Binder replacements against a bacterial DUF1905 domain-containing protein

Target sequence: MSYRFSAKIWQYKTAGGWYFVSVPERLSKEIRKCNKDLEQGWGRLKARVKTGSSEWDTAIWYDSKMVSYILPLNAPIRRKENLITGMRIVVEVRV

Starting binder sequence: QILAAYQQVDWNNESDLKIAMMGLINMLEDLDEAAKEGPPSPEIEAEIAELRKRIAELEKALEAKEKKKQQQ

Here is the predicted structure of the unmutated complex.
């Protein structure tokens, strides 16, 4: 099942190199409802992700306090797509 | 530096622990790919081992928080 959304890139704290987008709450609830049987520990769900010209395998992680899946953006992808904090990107996630 | 973000983790915040675990796992996956493509490097392998250790510590902390909830 494929899900498409727009989200802002955010950085965890102000140091290090951990960057993410959050899947919107409404879509996160749908993803979890439809795919909960595939979740690994801690709300982890394997996914294939596409943004811009890049497509890669990763995992999204459900956080119940934020009611959102959190999607990591690794350094090679950020360099290739010129992704920076605050930028809004269109993301497609296939579970 | 990688460890700078880890040092900022709030160990009382479950969301922080999950975010840190995601961050370290992604770094580990990037290093595993680099290790396969380049010549053997003791430095890369030491970093992989350190990341695995840090991931295990975070997982233990998450497990402890979950167990505490179940006992209350």
């Amino acid at each position: 099942m494929s899900y498409r959304f727009s989200a802002k890139i955010w950085q965890y704290k102000t140091a290090g190199g951990w960057y993410f987008v959050s899947v919107p709450e409404r879509l996160s609830k749908e993803i979890r409802k439809c795919n909960k049987d595939l979740e690994q520990g801690w709300g982890r769900l394997k996914a294939r992700v596409k943004t811009g010209s890049s497509e890669w395998d990763t995992a999204i992680w459900y956080d119940s306090k934020m009611v959102s899946y959190i999607l990591p953006l690794n350094a090679p992808i950020r360099r290739k797509e010129n992704l920076i904090t605050g930028m809004r990107i269109v993301v497609e996630v296939r579970v | 530096q990688i460890l700078a973000a880890y040092q900022q983790v709030d160990w009382n915040n479950e969301s922080d622990l999950k975010i840190a675990m995601m961050g370290l796992i992604n770094m580990l996956e990037d290093l595993d790919e680099a290790a396969k493509e380049g010549p053997p490097s003791p430095e890369i392998e030491a970093e992989i081992a350190e990341l695995r250790k840090r991931i295990a510590e975070l997982e233990k902390a998450l497990e402890a928080k979950e167990k505490k909830k179940q006992q209350q």

All structures and outcomes here come from computation, and no affinity has been measured.

1. Problem: How does Q8N + S15P + A20V + E59A compare with the starting design, the first baseline? Solution: It is predicted to bind far worse. No reliable complex emerges to show what happens to binder Ser15's hydrogen bond with target Asp63, or to Gln8 and Ala20 against target Lys13 and Trp18. Proline may disturb helix 2, but no replacement is isolated.

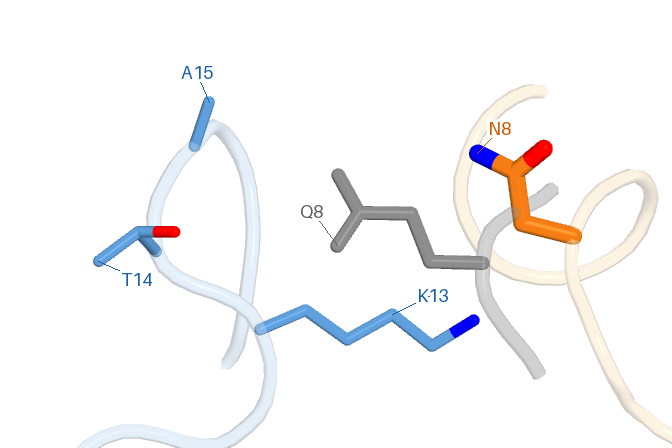
Q8N near target Lys13, Thr14 and Ala15, with the old side chain gray, the new one orange and target residues blue. Each close-up shows one of several predicted models, with close polar atoms joined by dashes; the text follows the consensus of the predictions, so the two can differ.

2. Problem: What does Y6H + N26Y + M27L + D30T do? Solution: The set is predicted to be severely damaging. In the baseline, binder Asn26 rests on target Pro72, Met27 on target Trp18, and Asp30 hydrogen-bonds to target Asn74. The variant's placement is too uncertain to reveal which change matters.

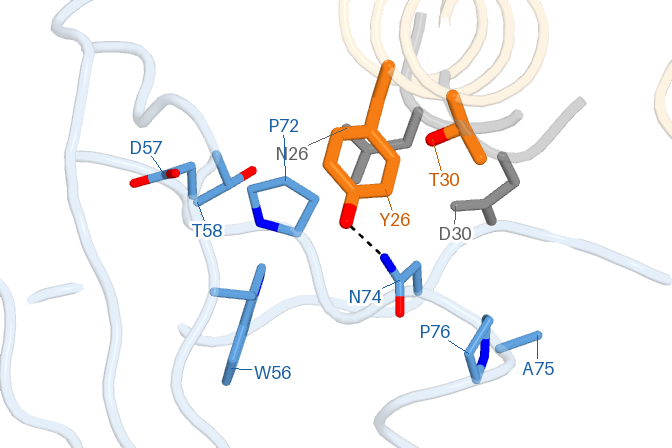
N26Y and D30T with target residues including Pro72, Asn74 and Pro76.

3. Problem: How does V9I + D10K, in a binder loop, fare? Solution: It is predicted to bind worse. Binder Val9 packs against target Tyr12 and Trp18, whereas Ile9 only grazes target Tyr12 and Lys13. Lost packing may be responsible, although the new lysine also brings positive charge near target Lys13.

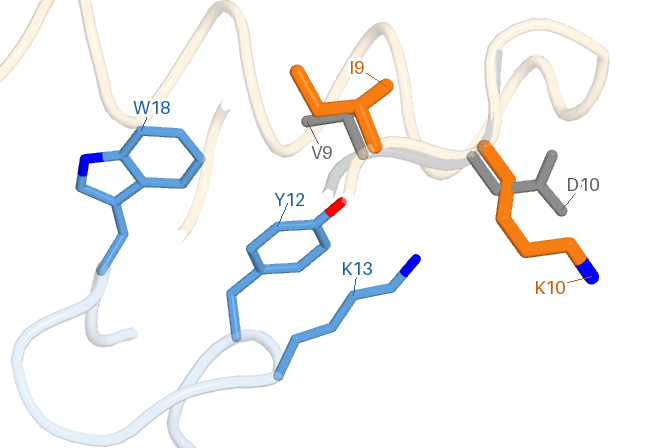
V9I and D10K beside target Tyr12, Lys13 and Trp18.

4. Problem: What follows from A5L + I19A + G23A + M27R? Solution: Binding is predicted to be much worse, and no dependable arrangement is found. Binder Ile19 normally nestles against target Trp10, Tyr12 and Phe20, so alanine could leave a cavity. The other replacements, all near target Trp18, may also contribute.

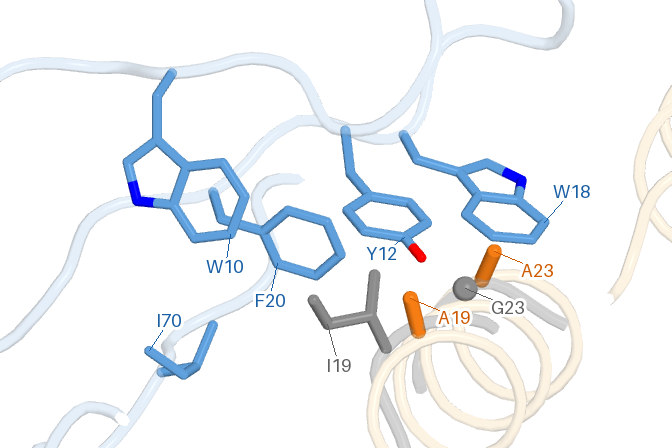
I19A and G23A among target Trp10, Tyr12, Trp18, Phe20 and Ile70.

5. Problem: What is the effect of I25A + D30L + E59N + L62R? Solution: It is predicted to be neutral, so the baseline stays. Binder Ala25 still meets target Trp61, and Leu30 trades a hydrogen bond to target Asn74 for packing. Target Trp42 keeps contact with binder position 62 and gains a hydrogen bond from Asn59, but loses binder Glu63 and Glu66. Gains and losses may cancel.

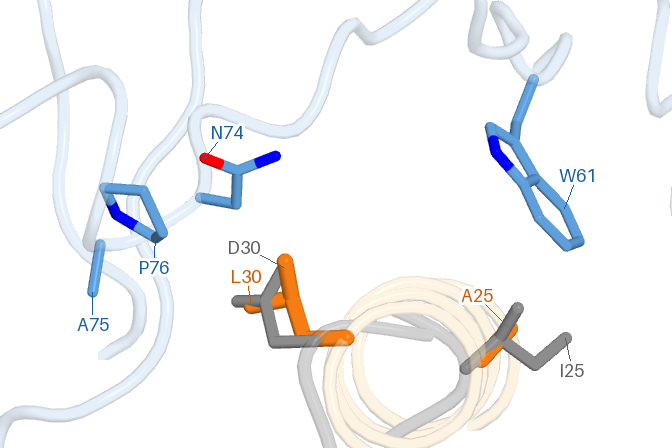
D30L and I25A with target Trp61, Asn74, Ala75 and Pro76.

6. Problem: How does L24F fare in helix 2? Solution: This replacement is predicted to be deleterious. Phenylalanine lies against target Trp18, as leucine does, but binder Val9 loses that ring. Extra bulk may disturb the packing there, outweighing new contacts with target Ala15 and Trp42.

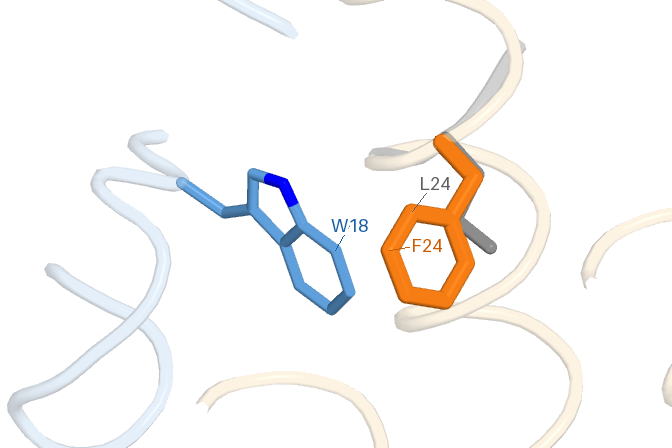
L24F next to target Trp18.

7. Problem: What does A5Q do in helix 1? Solution: It is predicted to be tolerated, with no real gain. Both side chains touch target Trp18, suggesting that this position has room for a longer, polar residue.

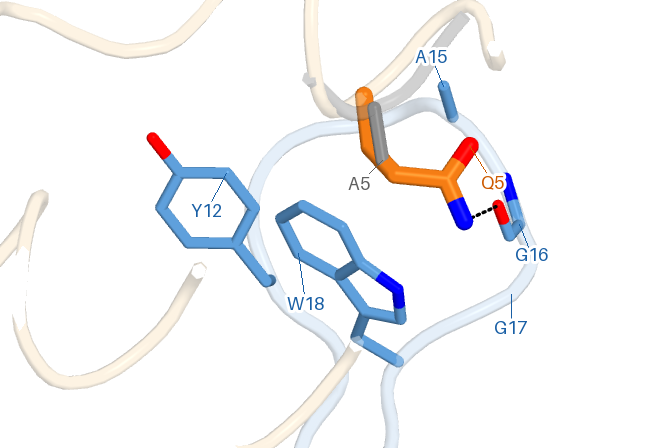
A5Q near target Tyr12, Ala15, Gly16, Gly17 and Trp18.

8. Problem: How does K18Y + G23Y compare with the baseline? Solution: The pair is predicted to bind far worse. Binder Tyr18 keeps lysine's hydrogen bonds to the backbone of target Trp42 and Tyr62, while Tyr23 reaches target Trp18, Phe20, Pro72 and Arg78. Yet binder Ser15, Ile19 and Met22 lose target Asp63, Trp10 and Pro72, respectively. The added rings may push helix 2 out of its seat.

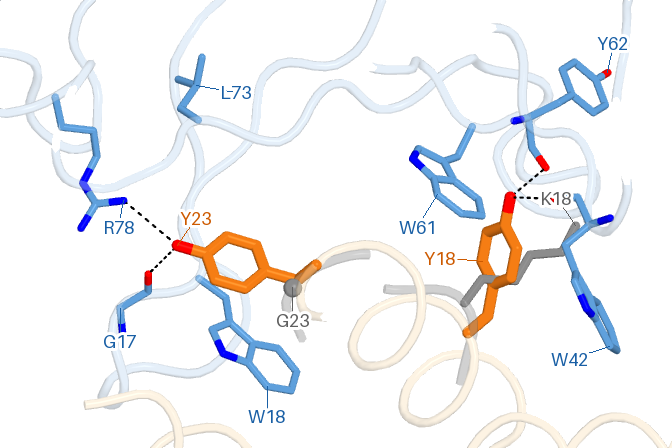
K18Y and G23Y with target residues including Trp18, Trp42, Tyr62 and Arg78.

9. Problem: What happens with A5Q + L62M? Solution: The combination is predicted to be neutral. Binder Gln5 touches target Gly16 and Gly17 as well as Trp18. In helix 3, methionine takes over leucine's hydrophobic contact with target Trp42, while binder Glu66 loses its own. Neither replacement is kept.

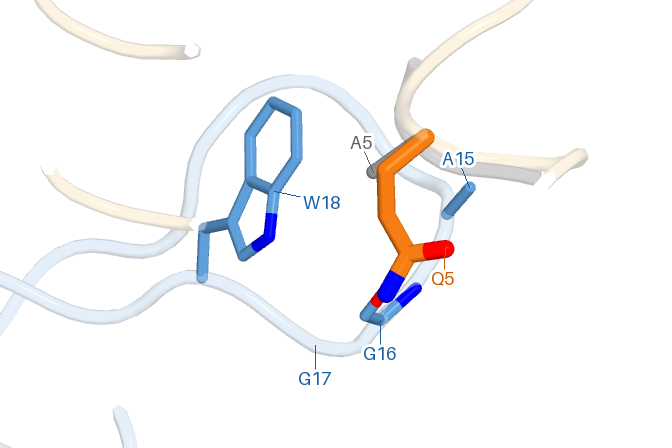
A5Q beside target Ala15, Gly16, Gly17 and Trp18.

10. Problem: What is the effect of D16Y? Solution: It is predicted to be strongly deleterious. Binder Asp16 hydrogen-bonds to target Tyr12 and forms a salt bridge with target Lys13. Tyrosine keeps only the packing on Tyr12, and binder Val9 slips off target Trp18. A compact acidic group appears to suit this loop much better than a ring.

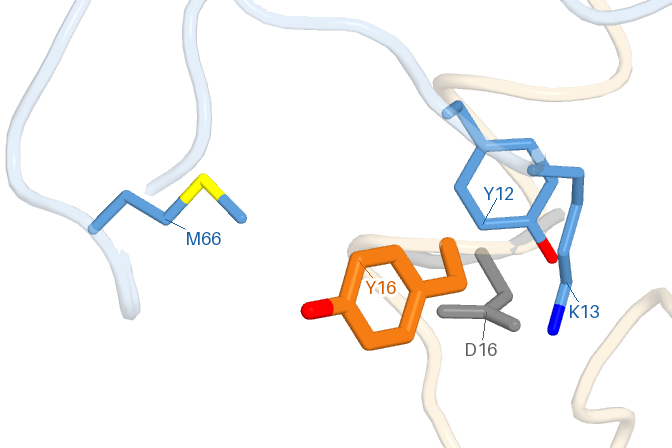
D16Y with target Tyr12, Lys13 and Met66.

11. Problem: How does M22W + E29D fare? Solution: The variant is predicted to bind worse. Binder Met22 spans target Phe20, Trp61, Ile70, Leu71 and Pro72, but tryptophan retains only Trp61 and Ile70. Binder Lys18 also loses its hydrogen bonds to the target backbone, hinting at crowding. Meanwhile, Asp29 gives up a faint contact with target Arg44.

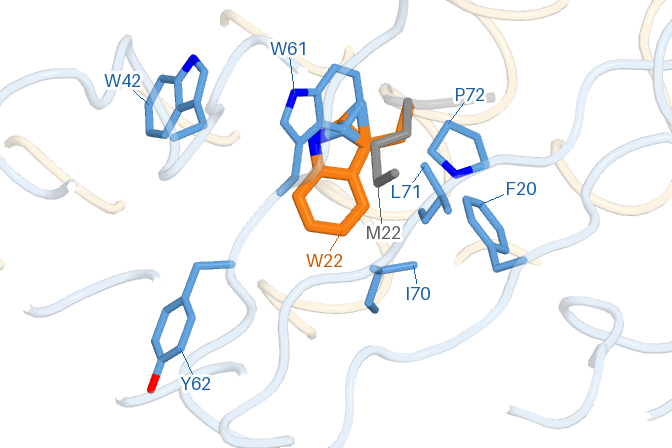
M22W among target residues including Phe20, Trp61, Ile70 and Pro72.

12. Problem: What does A5I + V9I + I25L + E59Q do? Solution: It is predicted to be damaging. Binder Ile5 adds contacts with target Tyr12 and Gly16, Leu25 keeps target Trp61, and Gln59 settles against target Trp42. As in trial 3, however, Ile9 lacks valine's packing. That makes V9I a suspect, though it is never tested alone.

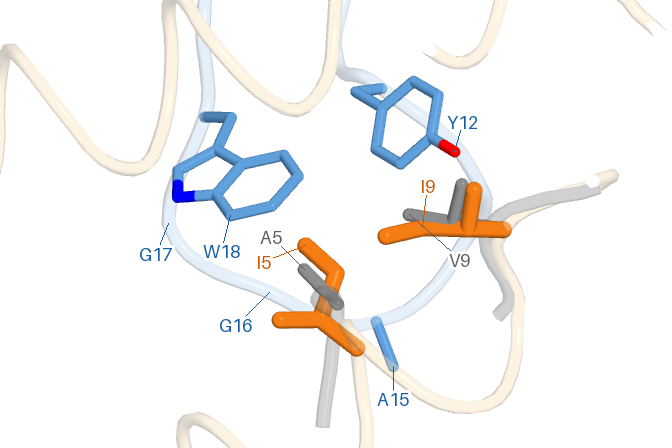
A5I and V9I near target Tyr12, Ala15, Gly16, Gly17 and Trp18.

13. Problem: How does M27D fare in helix 2? Solution: It is predicted to bind better and becomes the baseline. Methionine packs against target Trp18, whereas aspartate hydrogen-bonds to it. A tryptophan ring carries an NH donor, so a well-placed acceptor plausibly offers more here than hydrophobic contact.

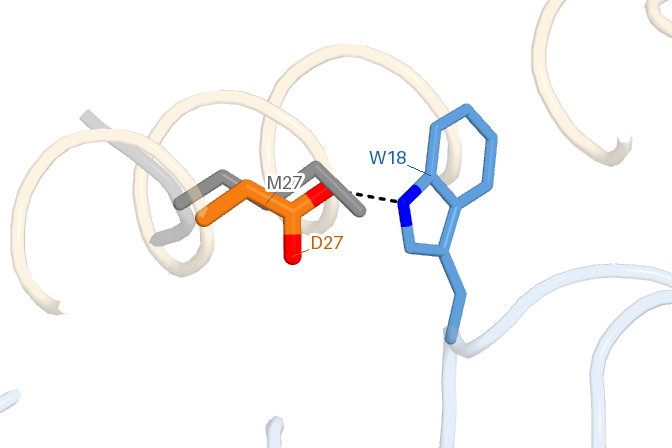
M27D next to target Trp18.

14. Problem: What follows from M22A + L62M? Solution: The pair is predicted to be beneficial, and both are carried forward. Binder Ala22 keeps target Phe20 and Trp61 while giving up Ile70, and Met62 stays on target Trp42. Binder Leu17 and Lys18 gain packing on target Trp42 and Trp61, respectively, and Glu29 forms a salt bridge with target Arg44, although contacts at target Trp18 and Ala75 are lost. L62M brings no predicted gain in trial 9, so the likelier cause is alanine letting helix 2 settle.

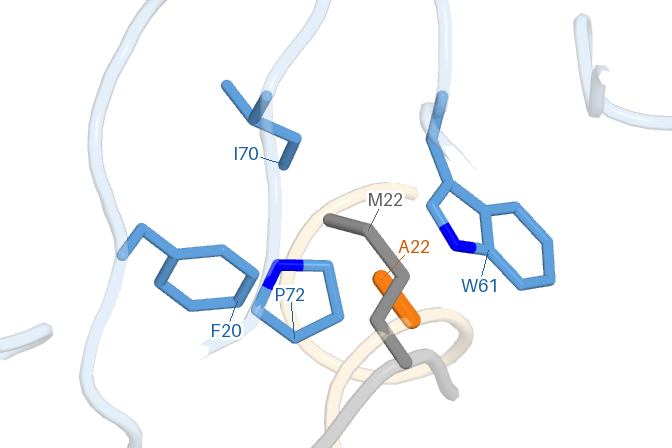
M22A among target Phe20, Trp61, Ile70 and Pro72.

15. Problem: How does K18Q + A22W compare with the baseline? Solution: Binding is predicted to be far worse. Binder Gln18 loses lysine's hydrogen bonds and packing, merely brushing target Asp63. Binder Trp22 leaves target Phe20 and reaches Tyr62, Asp63 and Ile70, while binder Leu17 and Met21 lose target Trp42 and Trp61. Tryptophan again looks too large, though glutamine may share responsibility.

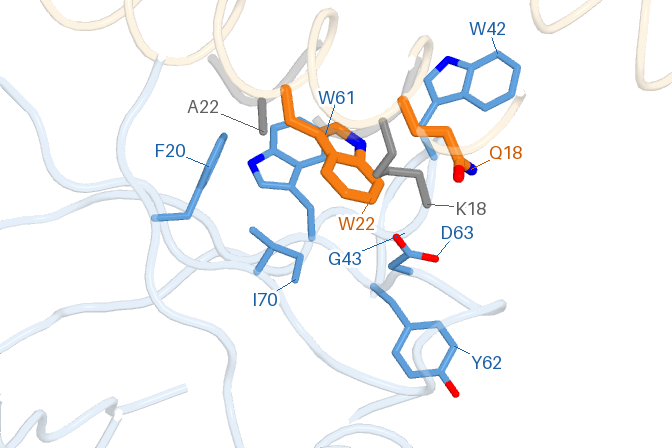
A22W and K18Q with target residues including Phe20, Trp42, Trp61 and Asp63.

16. Problem: What is the effect of K18L + L24S + N26S + E33K? Solution: The set is predicted to be advantageous and forms the new baseline. Binder Leu18 gives up lysine's hydrogen bonds but packs against target Trp42, Trp61, Asp63 and Ile70, a largely hydrophobic site. Ser24 eases off target Trp18, Ser26 keeps target Pro72, and Lys33 has no lasting partner. Binder Gln8 also gains hydrogen bonds to target Tyr12 and Thr14. Leucine's fit is a plausible cause, but is not isolated.

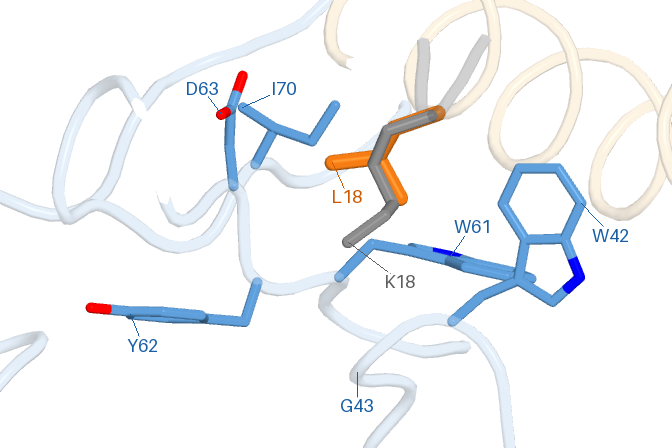
K18L among target residues including Trp42, Trp61, Asp63 and Ile70.

17. Problem: What does D10Q + L17M + A22G + E29N do? Solution: It is predicted to be highly deleterious, with no trustworthy complex to inspect. Glycine removes the methyl group facing target Phe20 and Trp61 and may loosen helix 2. Asparagine cannot keep binder Glu29's salt bridge with target Arg44. The individual effects remain unknown.

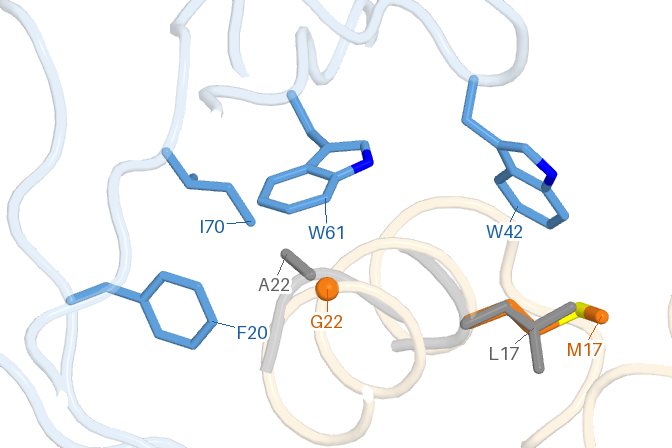
A22G and L17M with target Phe20, Trp42, Trp61 and Ile70.

18. Problem: How does E66Q fare in helix 3? Solution: It is predicted to be neutral and is not kept. Neither side chain makes a persistent contact with the target, which probably explains why the charge matters little.

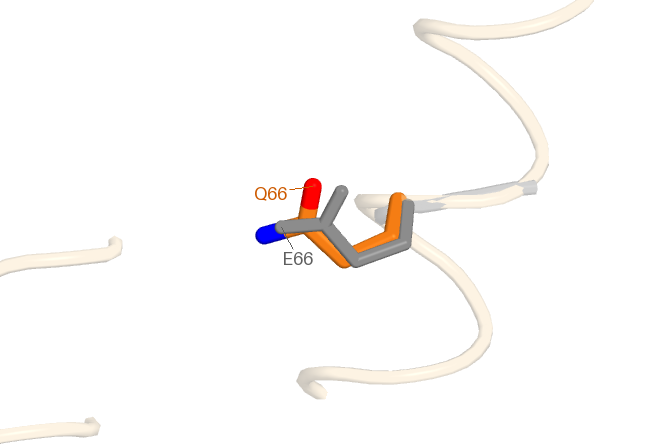
E66Q, with no target residue near enough to be drawn.

19. Problem: What happens with Q8N + L18K + A20L + E59H? Solution: The variant is predicted to bind worse. The shorter binder Asn8 swaps glutamine's hydrogen bonds with target Tyr12, Thr14 and Ala15 for a backbone bond to Lys13. Binder Lys18 regains its bonds to the target backbone but loses Asp63 and Ile70. New contacts from binder Leu20 to target Tyr12 and from His59 to target Trp42 apparently do not compensate.

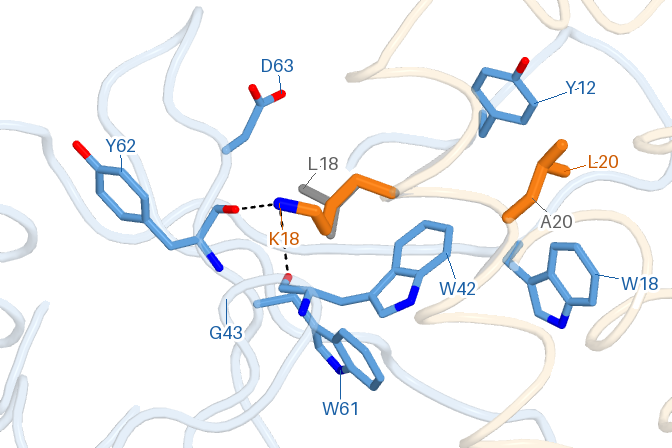
L18K and A20L with target residues including Tyr12, Trp18, Trp42 and Trp61.

The best design is that of trial 16, which carries K18L + M22A + L24S + N26S + M27D + E33K + L62M and is predicted to bind far better than the start, with a confidently modelled interface.

Final binder sequence: QILAAYQQVDWNNESDLLIAMAGSISDLEDLDKAAKEGPPSPEIEAEIAELRKRIAELEKAMEAKEKKKQQQ

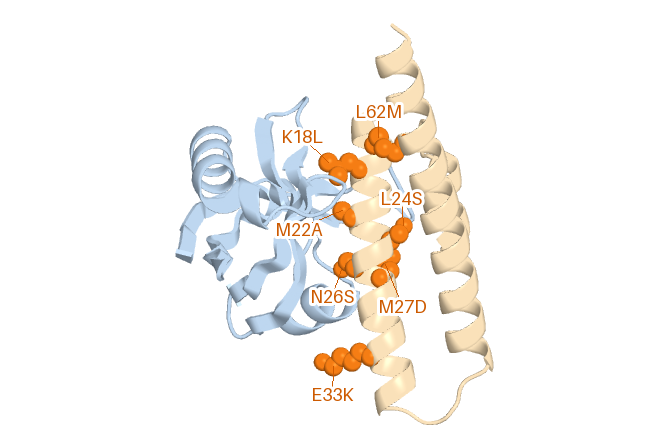
The whole final complex, with the target pale blue, the binder pale orange and side chains that differ from the start as orange spheres.

Against this target, the predictions favor a helix 2 that fits an aromatic surface with modestly sized hydrophobic side chains. Binder Ile19 meets target Trp10, Tyr12 and Phe20, while Leu17, Leu18 and Met21, joined by Met62 from helix 3, cover target Trp42 and Trp61. Alanine suits binder position 22, facing target Phe20 and Trp61, and valine appears to suit position 9, beside target Trp18.

Around this core, the predictions favor well-placed polar groups. The clearest cases, each tested alone, are binder Asp27, which hydrogen-bonds to target Trp18, and Asp16, which does so to target Tyr12. Less directly supported are binder Gln8 along the target's Tyr12 to Ala15 loop, Ser15 at target Asp63 and Glu29 at target Arg44. Binder positions 5 and 66 tolerate glutamine.

The main thing the predictions disfavor is added aromatic bulk on helix 2, alone at positions 16 and 24, and in combinations at 18, 22 and 23. Isoleucine at 9 and glycine at 22 are also suspect. A larger side chain can make new contacts while costing its neighbors theirs.